Researcher: A leucine on a target helix lies amid the site where a 94-residue minibinder is modelled against a DUF3052 domain-containing protein from Bacteroidota.

The target sequence is MSKPLYLKMGIKEGCKVAVIHPPEDFATFFSNVPFEITWSEDPSEANLVHFFPKNISNLEEKLFVLQDQIDKEGMIWVSWFKKASKIPTDIDEDIIRDTALNLKLVDVKVCSVSDQYSALKLVIRKHLR

The starting binder is GPENLTEEEKETIKDEKEKLVKFLFKQLKKLKELKKERKKAGGKKLKEVEAQIAKTILFANRGKKNFIEVKLADPTNKDLIEEFKKFLKKWKKQ

Predicted structure:
């Protein structure tokens, strides 16, 4: 009944995905994908970037660069630790949203990634595309 | 121009305007709270509060620019433009 993660994130066959700072269990998030995901090491060649920021400074610095690297029609999913994970973090949804709105970006969707992570979908604001 | 926007595009831009207005009022509230903390702060805490004030002002300034840009792209949604004007008046008094 629940949607698999790749559908919630909009990963389709042929989609190029870049991952920044993936956690050790990242591969487990996509065990039920009915096609091979095309991985890219270069955000400028990716349709989707999945970013796991280390802290607020890393979040700000990397989004500043990514907003100009991604395709105008591309997306950035930013993950952070759920409160229920009890893992200490200085990152939450509001901080990610505020960082995006300070830049060229806007939040459009939230989803659960795993028991430990949530993610917020960011895109370049429509008037800039 | 704005007359060439589809209804779907107008809905998306309206949502973006709403988020930018909420963001701006969040910065205003944060600035007011930080100024209260500054009056009570000393030493290292004072430096931390002053850095947060500077960042809040920077975010507000960028948010104002971002709203002006989206307004130029689509000047509709007069209620949101009026909310932005209310923000500017309140911000000026800070």
């Amino acid at each position: 009944m629940s949607k698999p993660l790749y559908l919630k994130m909009g990963i389709k066959e042929g989609c190029k995905v870049a991952v920044i700072h993936p956690p050790e269990d990242f591969a487990t998030f996509f065990s039920n994908v009915p096609f091979e995901i095309t991985w890219s090491e270069d955000p400028s060649e990716a349709n989707l970037v999945h970013f796991f920021p280390k802290n607020i400074s890393n979040l700000e610095e990397k989004l500043f660069v990514l907003q100009d690297q991604i395709d105008k029609e591309g997306m950035i999913w930013v993950s952070w630790f759920k409160k229920a994970s009890k893992i200490p973090t200085d990152i939450d949804e509001d901080i990610i949203r505020d960082t995006a709105l300070n830049l060229k970006l806007v939040d459009v969707k939230v989803c659960s990634v795993s028991d430990q992570y949530s993610a917020l979908k960011l895109v370049i604001r429509k008037h800039l595309r | 121009g704005p007359e060439n926007l589809t209804e779907e595009e107008k809905e998306t831009i309206k949502d973006e305007k709403e988020k930018l207005v909420k963001f701006l009022f969040k910065q205003l509230k944060k600035l007011k709270e930080l100024k209260k903390e500054r009056k009570k702060a000393g030493g290292k805490k004072l430096k931390e509060v002053e850095a947060q004030i500077a960042k809040t002002i920077l975010f507000a300034n960028r948010g104002k620019k971002n709203f002006i840009e989206v307004k130029l792209a689509d000047p509709t949604n007069k209620d949101l433009i009026e909310e932005f004007k209310k923000f500017l008046k309140k911000w000026k008094k800070q």

How do they meet?

Modeller: Every structure and binding effect here is a computed prediction, with no measurement behind it. The binder's first helix places Lys19, Leu20 and Phe23 against that leucine, target Leu101, while its second runs past target Asn102, Arg125 and His127. Each mutant is compared with the parent sequence, the best design so far.

Researcher: What does E9K/F23L/F59L do?

Modeller: It is expected to reduce affinity greatly. Binder Lys9 still rests on target Lys126, now with a like charge. Both phenylalanines reach target Asp98 and Asn102, whereas binder Leu23 loses Asn102 and Leu59 loses Asp98. The smaller side chains may cover this helix poorly, though no substitution is isolated.

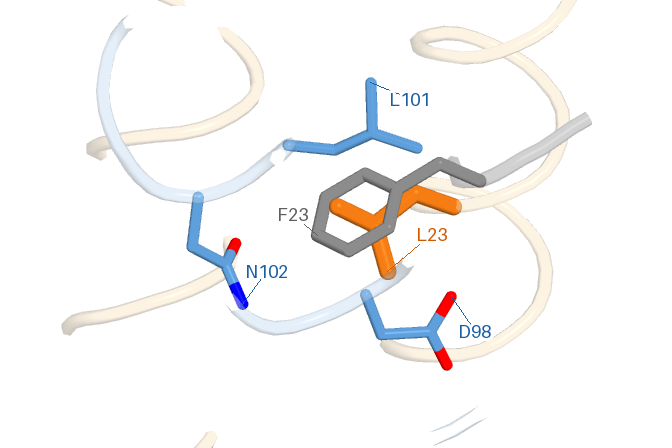
F23L beside target Asp98, Leu101 and Asn102, with the old side chain gray, the new one orange and target residues blue. Only one of the repeated predictions is pictured each time, with dashes for its possible hydrogen bonds; a bond that most other predictions lack is treated as absent in the text.

Researcher: And I13L/N66D/A73E?

Modeller: This is expected to be a much weaker binder. On the second helix, Asn66 hydrogen-bonds to target Arg125 and the backbone of Leu101 and Leu103. Aspartate forms a salt bridge with Arg125 but loses the backbone bonds, plausibly because it lacks the amide's hydrogen-bond donor. Binder Leu13 gains target His127, while Glu73 lets go of it.

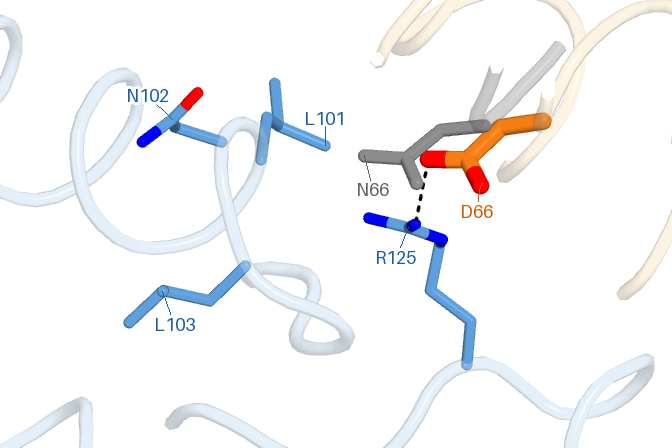
N66D with target Leu101, Asn102, Leu103 and Arg125.

Researcher: What about K19M/L20R/F23L, on the first helix?

Modeller: Affinity is expected to fall sharply. No reliable bound arrangement emerges, so the new contacts are unknown. All the original residues touch target Leu101, and binder Lys19 also hydrogen-bonds to the backbone of target Asp107. Methionine cannot replace that donor, and arginine may be too polar beside the leucine.

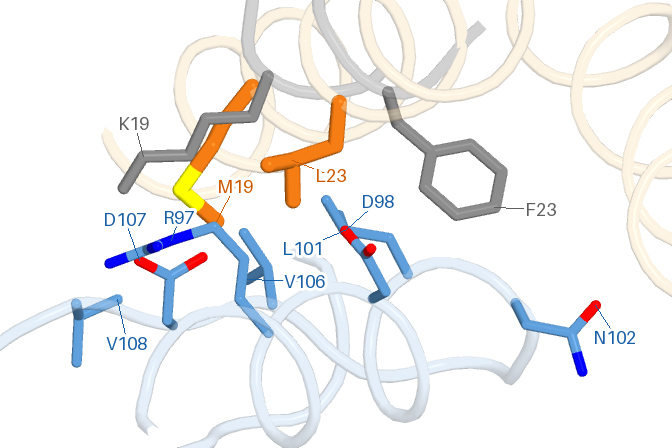
K19M/F23L overlaid on the parent pose, near target Asp98, Leu101, Asn102 and Asp107.

Researcher: How does E16K/K55Y/R62H fare?

Modeller: It is expected to bind far more weakly, and its placement is uncertain. In the parent, binder Glu16 lies against target Arg125 and Lys126, where lysine could be repelled. Tyrosine cannot keep binder Lys55's salt bridge to target Glu60, and histidine shortens binder Arg62, which leans on target Asn102.

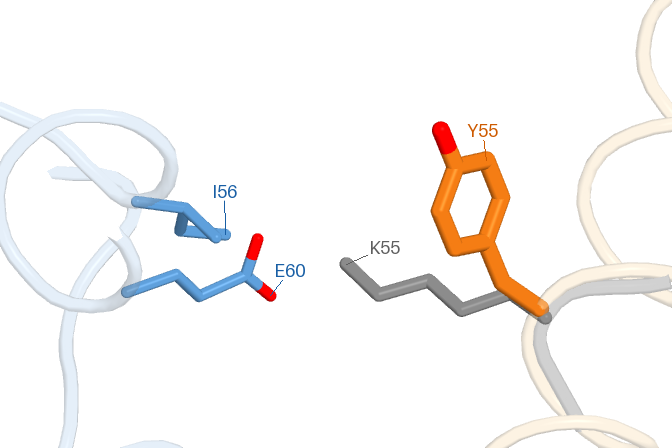
K55Y superimposed on the parent pose, with target Ile56 and Glu60.

Researcher: What happens with K92E, on the third helix?

Modeller: It is expected to enhance affinity, and this mutant becomes the parent sequence. Neither lysine nor glutamate here keeps contact with the target. Elsewhere, binder Arg62 gains a hydrogen bond to target Asn102, but the contacts do not explain how that follows.

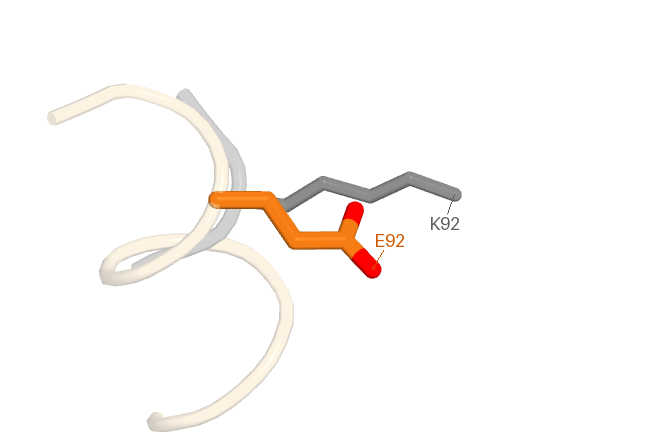
K92E, with no target residue near enough to draw.

Researcher: And V70E on that new parent?

Modeller: The substitution is expected to reduce affinity substantially, leaving no dependable pose. Binder Val70, on the second helix, sits by target His127. A charged side chain may be costly to tuck into that space.

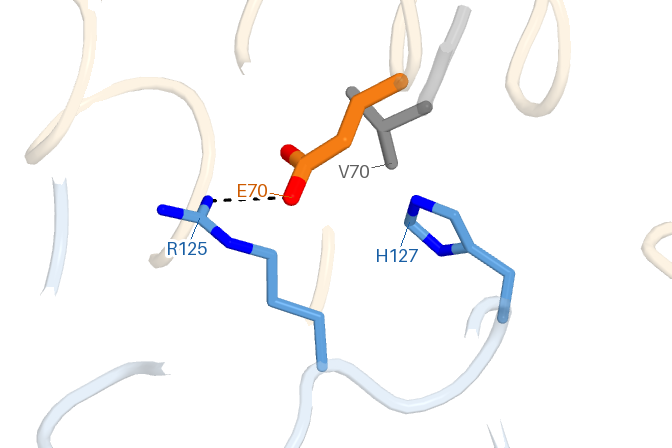
V70E beside target Arg125 and His127.

Researcher: What comes of E16R/K19E/F23Y?

Modeller: A much weaker binder is expected, with no clear docking position. The charge reversals would put binder Arg16 near target Arg125 and Lys126, and binder Glu19 near target Asp107, suggesting repulsion at both places. The effect of adding a hydroxyl to binder Phe23 cannot be separated out.

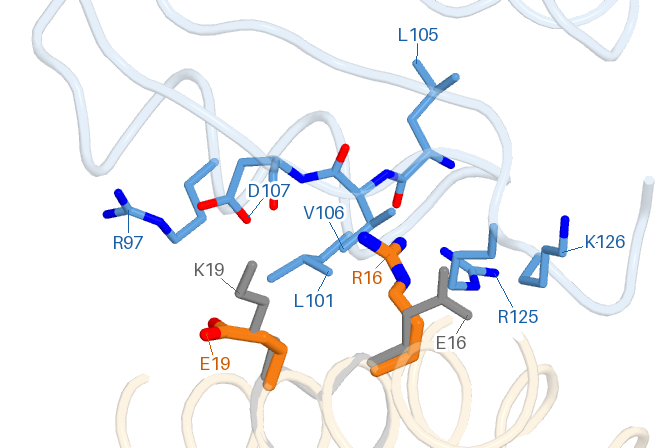
E16R/K19E laid over the parent pose, near target Leu101, Asp107, Arg125 and Lys126.

Researcher: How about K90E?

Modeller: It is expected to reduce affinity. This third-helix position has no lasting target contact before or after. Binder Glu9 gains a salt bridge to target Lys126, but binder Lys26 loses one to target Asp94, and Arg62 loses its hydrogen bond to target Asn102. Set beside K92E, this suggests that extra negative charge alone is not enough.

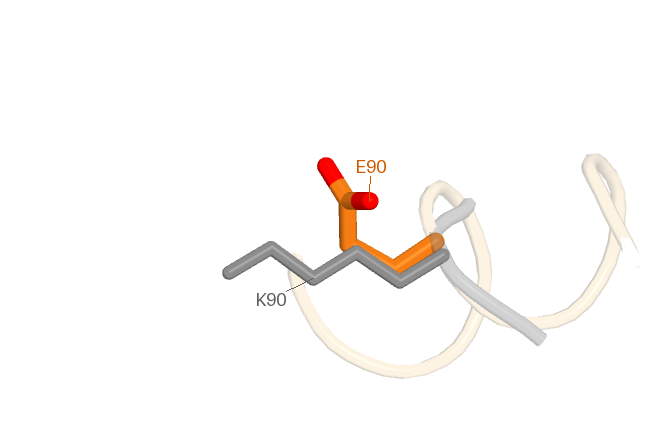
K90E, with no target residue within drawing range.

Researcher: What is predicted for E9D/F59W/A73V?

Modeller: It is expected to be a far weaker binder. Binder Asp9 forms a salt bridge with target Lys126, Trp59 adds target Thr99, and Val73 keeps target His127. However, binder Leu20 shifts from target Leu101 to Arg125, and the Lys26 and Arg62 bonds lost with K90E disappear again. Those losses may outweigh the local gains.

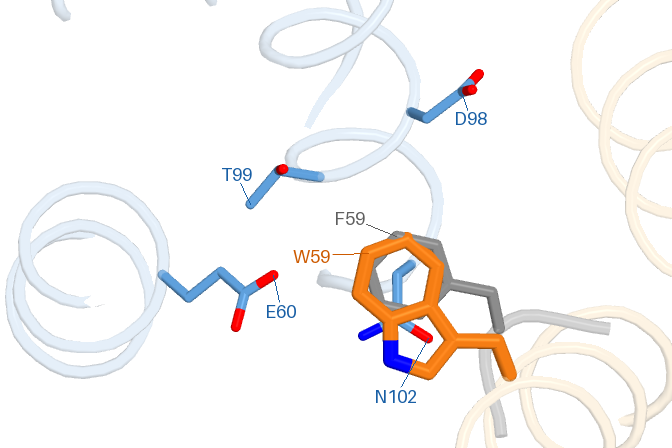
F59W among target Glu60, Asp98, Thr99 and Asn102.

Researcher: And F59W/V70E/A73V?

Modeller: A large drop in affinity is expected. Binder Trp59 adds target Glu60 and Thr99, and Glu70 makes a salt bridge to target Arg125 and a hydrogen bond to His127. Binder Val73 has no stable contact, and Arg62 loses its hydrogen bond. These contacts explain the drop poorly, although V70E is also unfavorable alone.

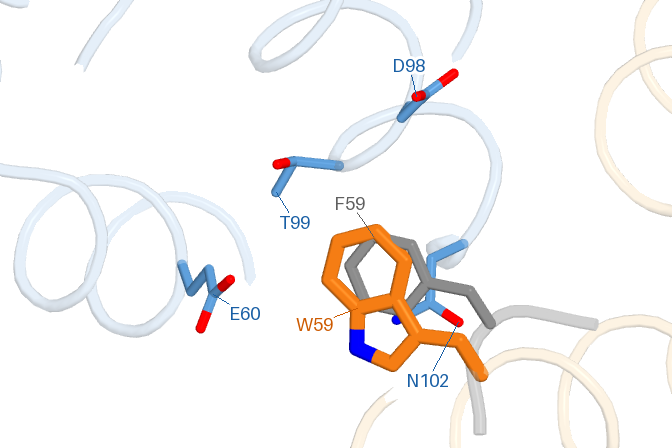
F59W in this mutant, with target Glu60, Asp98, Thr99 and Asn102.

Researcher: What does E16I do by itself?

Modeller: It is expected to reduce affinity severely, and the binder cannot be placed with confidence. Binder Glu16 lies against target Val106 and Arg125 and hydrogen-bonds to the backbone of Lys126. Isoleucine's side chain offers neither charge nor hydrogen bonding, so hydrophobic contact alone seems insufficient.

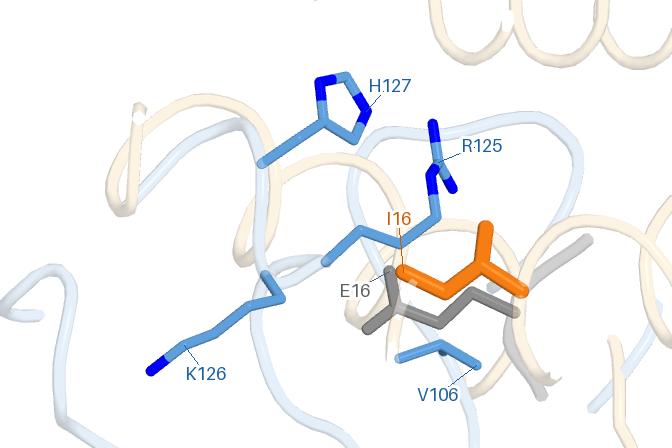
E16I overlaid on the parent pose, beside target Val106, Arg125, Lys126 and His127.

Researcher: And L20F?

Modeller: This mutant is expected to bind much more weakly, with its pose unresolved. Binder Leu20 nestles against target Leu101. Phenylalanine is also hydrophobic, so its bulk or rigid shape is the likelier problem.

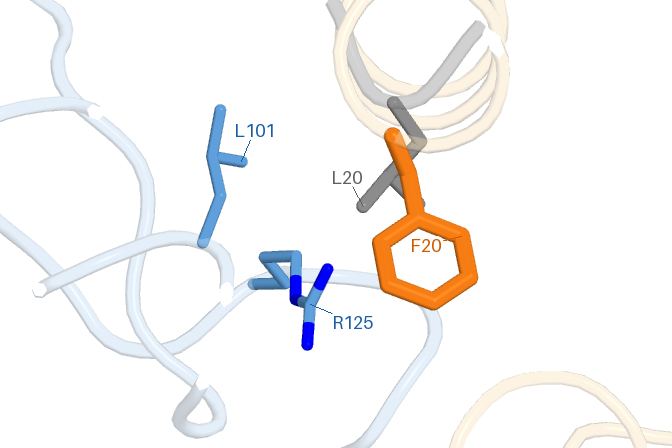
L20F near target Leu101 and Arg125.

Researcher: How does K17M/F59W/A73V compare?

Modeller: It is expected to be a stronger binder and becomes the parent sequence, retaining K92E. Binder Trp59 covers target Glu60 and Thr99 as well as Asp98 and Asn102, as a broader ring might. Binder Val73 and Glu69 touch target His127 while Val70 recedes, and binder Lys19 gains a salt bridge to target Asp107. First-helix position 17 makes no steady target contact as lysine or methionine. Since F59W/A73V fares badly alongside E9D or V70E, the accompanying substitution seems to matter, and tryptophan cannot take the credit alone.

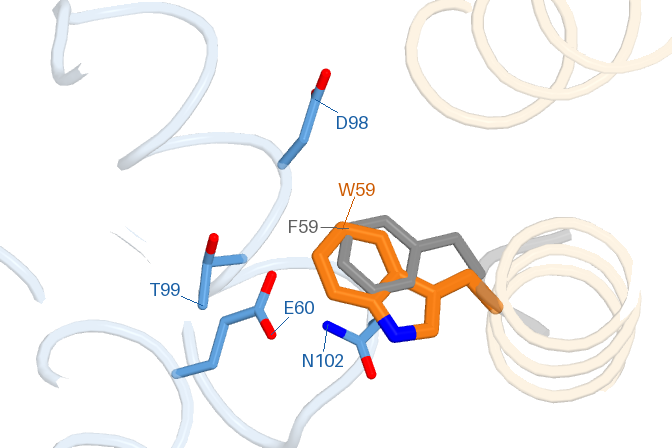
F59W facing target Glu60, Asp98, Thr99 and Asn102.

Researcher: From there, what about E16K/F23W/K55L?

Modeller: It is expected to reduce affinity greatly, and no trustworthy complex emerges. Binder Lys16 would bring positive charge toward target Arg125, and Leu55 cannot form a salt bridge with target Glu60. Tryptophan might also crowd the place where binder Phe23 meets target Leu101.

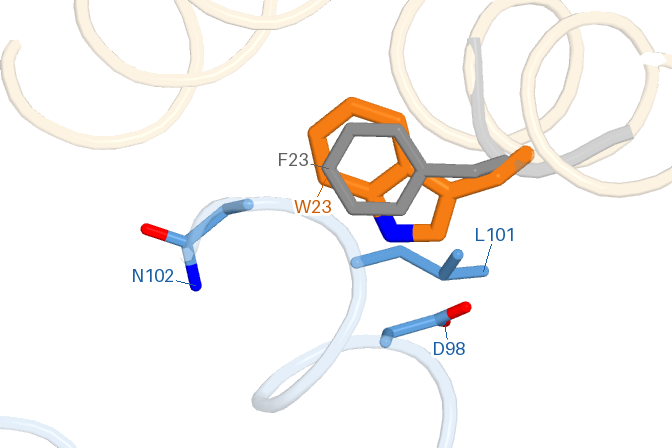
F23W superimposed on the parent pose, with target Asp98, Leu101 and Asn102.

Researcher: And E9Q/E16D/W59S?

Modeller: A far weaker binder is expected. Binder Gln9 stays on target Lys126. The shorter Asp16 keeps the backbone hydrogen bond but no longer reaches target Val106, while Ser59 trades the ring's broad coverage for a hydrogen bond to target Asn102. Salt bridges to target Asp94 and Asp107 also vanish. Lost reach and surface plausibly both contribute.

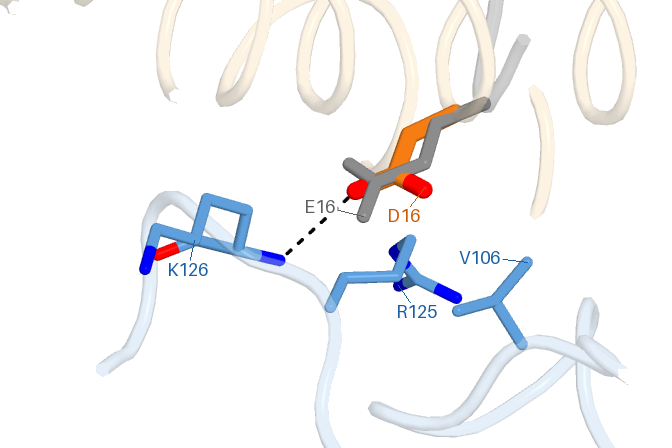
E16D beside target Val106, Arg125 and Lys126.

Researcher: What follows from F23E/K26N/W59S?

Modeller: Affinity is expected to drop steeply, with no settled pose. The binder loses both rings lying on the target helix, along with the Lys26 charge that pairs with target Asp94 and Asp98. Binder Glu23 could also repel target Asp98.

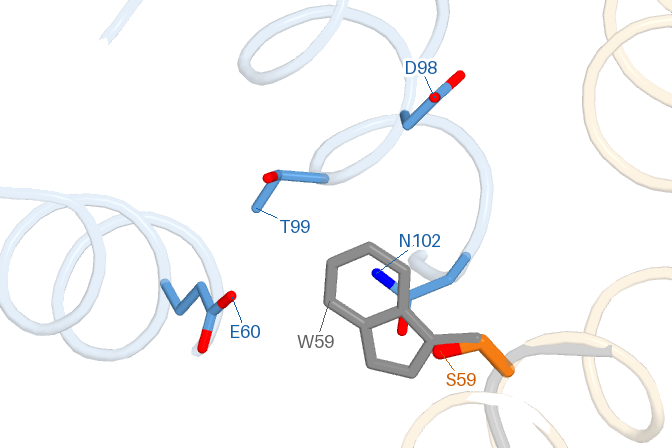
W59S laid over the parent pose, near target Glu60, Asp98, Thr99 and Asn102.

Researcher: How about K19H/K26E/V70A?

Modeller: It is expected to be a much weaker binder, of uncertain placement. Binder Lys19 pairs with target Asp107, and Lys26 with target Asp94 and Asp98. A shorter, mostly neutral histidine and a negative glutamate probably suit these acids poorly. Binder Val70 only grazes the target in this parent, and alanine's share is unclear.

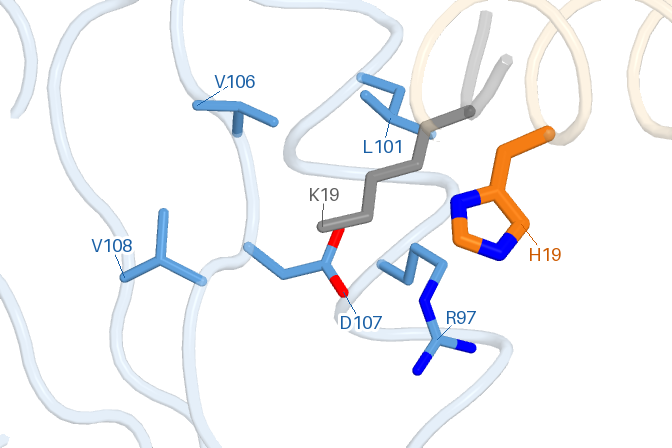
K19H overlaid on the parent pose, with target Arg97, Leu101, Val106 and Asp107.

Researcher: Which design is best overall?

Modeller: The one carrying K17M/F59W/A73V/K92E, which has a confidently predicted interface and is expected to be a much stronger binder than the start.

Its sequence is GPENLTEEEKETIKDEMEKLVKFLFKQLKKLKELKKERKKAGGKKLKEVEAQIAKTILWANRGKKNFIEVKLVDPTNKDLIEEFKKFLKKWEKQ

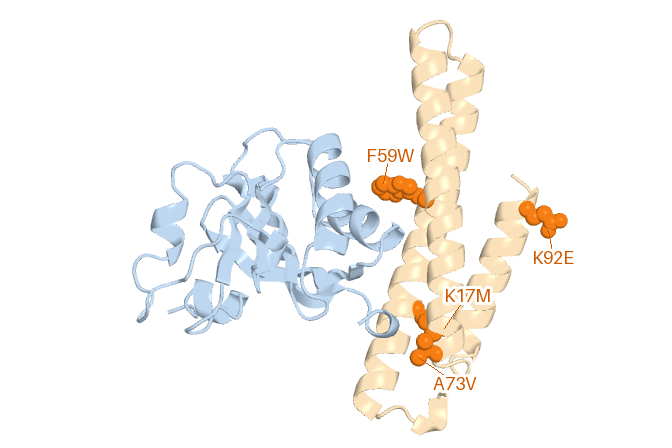
The final complex, with the target pale blue, the binder pale orange and the side chains changed from the start as orange spheres.

Researcher: What does this target want from a binder?

Modeller: On the binder's first helix, the predictions favor glutamate at 16 against the target's basic loop, leucine at 20 and phenylalanine at 23 over target Leu101, and lysines at 19 and 26 facing the target's aspartates. On the second, they favor Lys55 by target Glu60, a large aromatic at 59, Arg62 by target Asn102, Asn66 for backbone hydrogen bonds, and small nonpolar residues at 70 and 73 near target His127.

Single substitutions argue most directly against isoleucine at 16, phenylalanine at 20 and glutamate at 70, while the other interface preferences rest on combined changes. The predictions also discourage reversing interface charges or shrinking the aromatic rings, and they favor judging a mutant as a whole, since new contacts can accompany weaker predicted binding.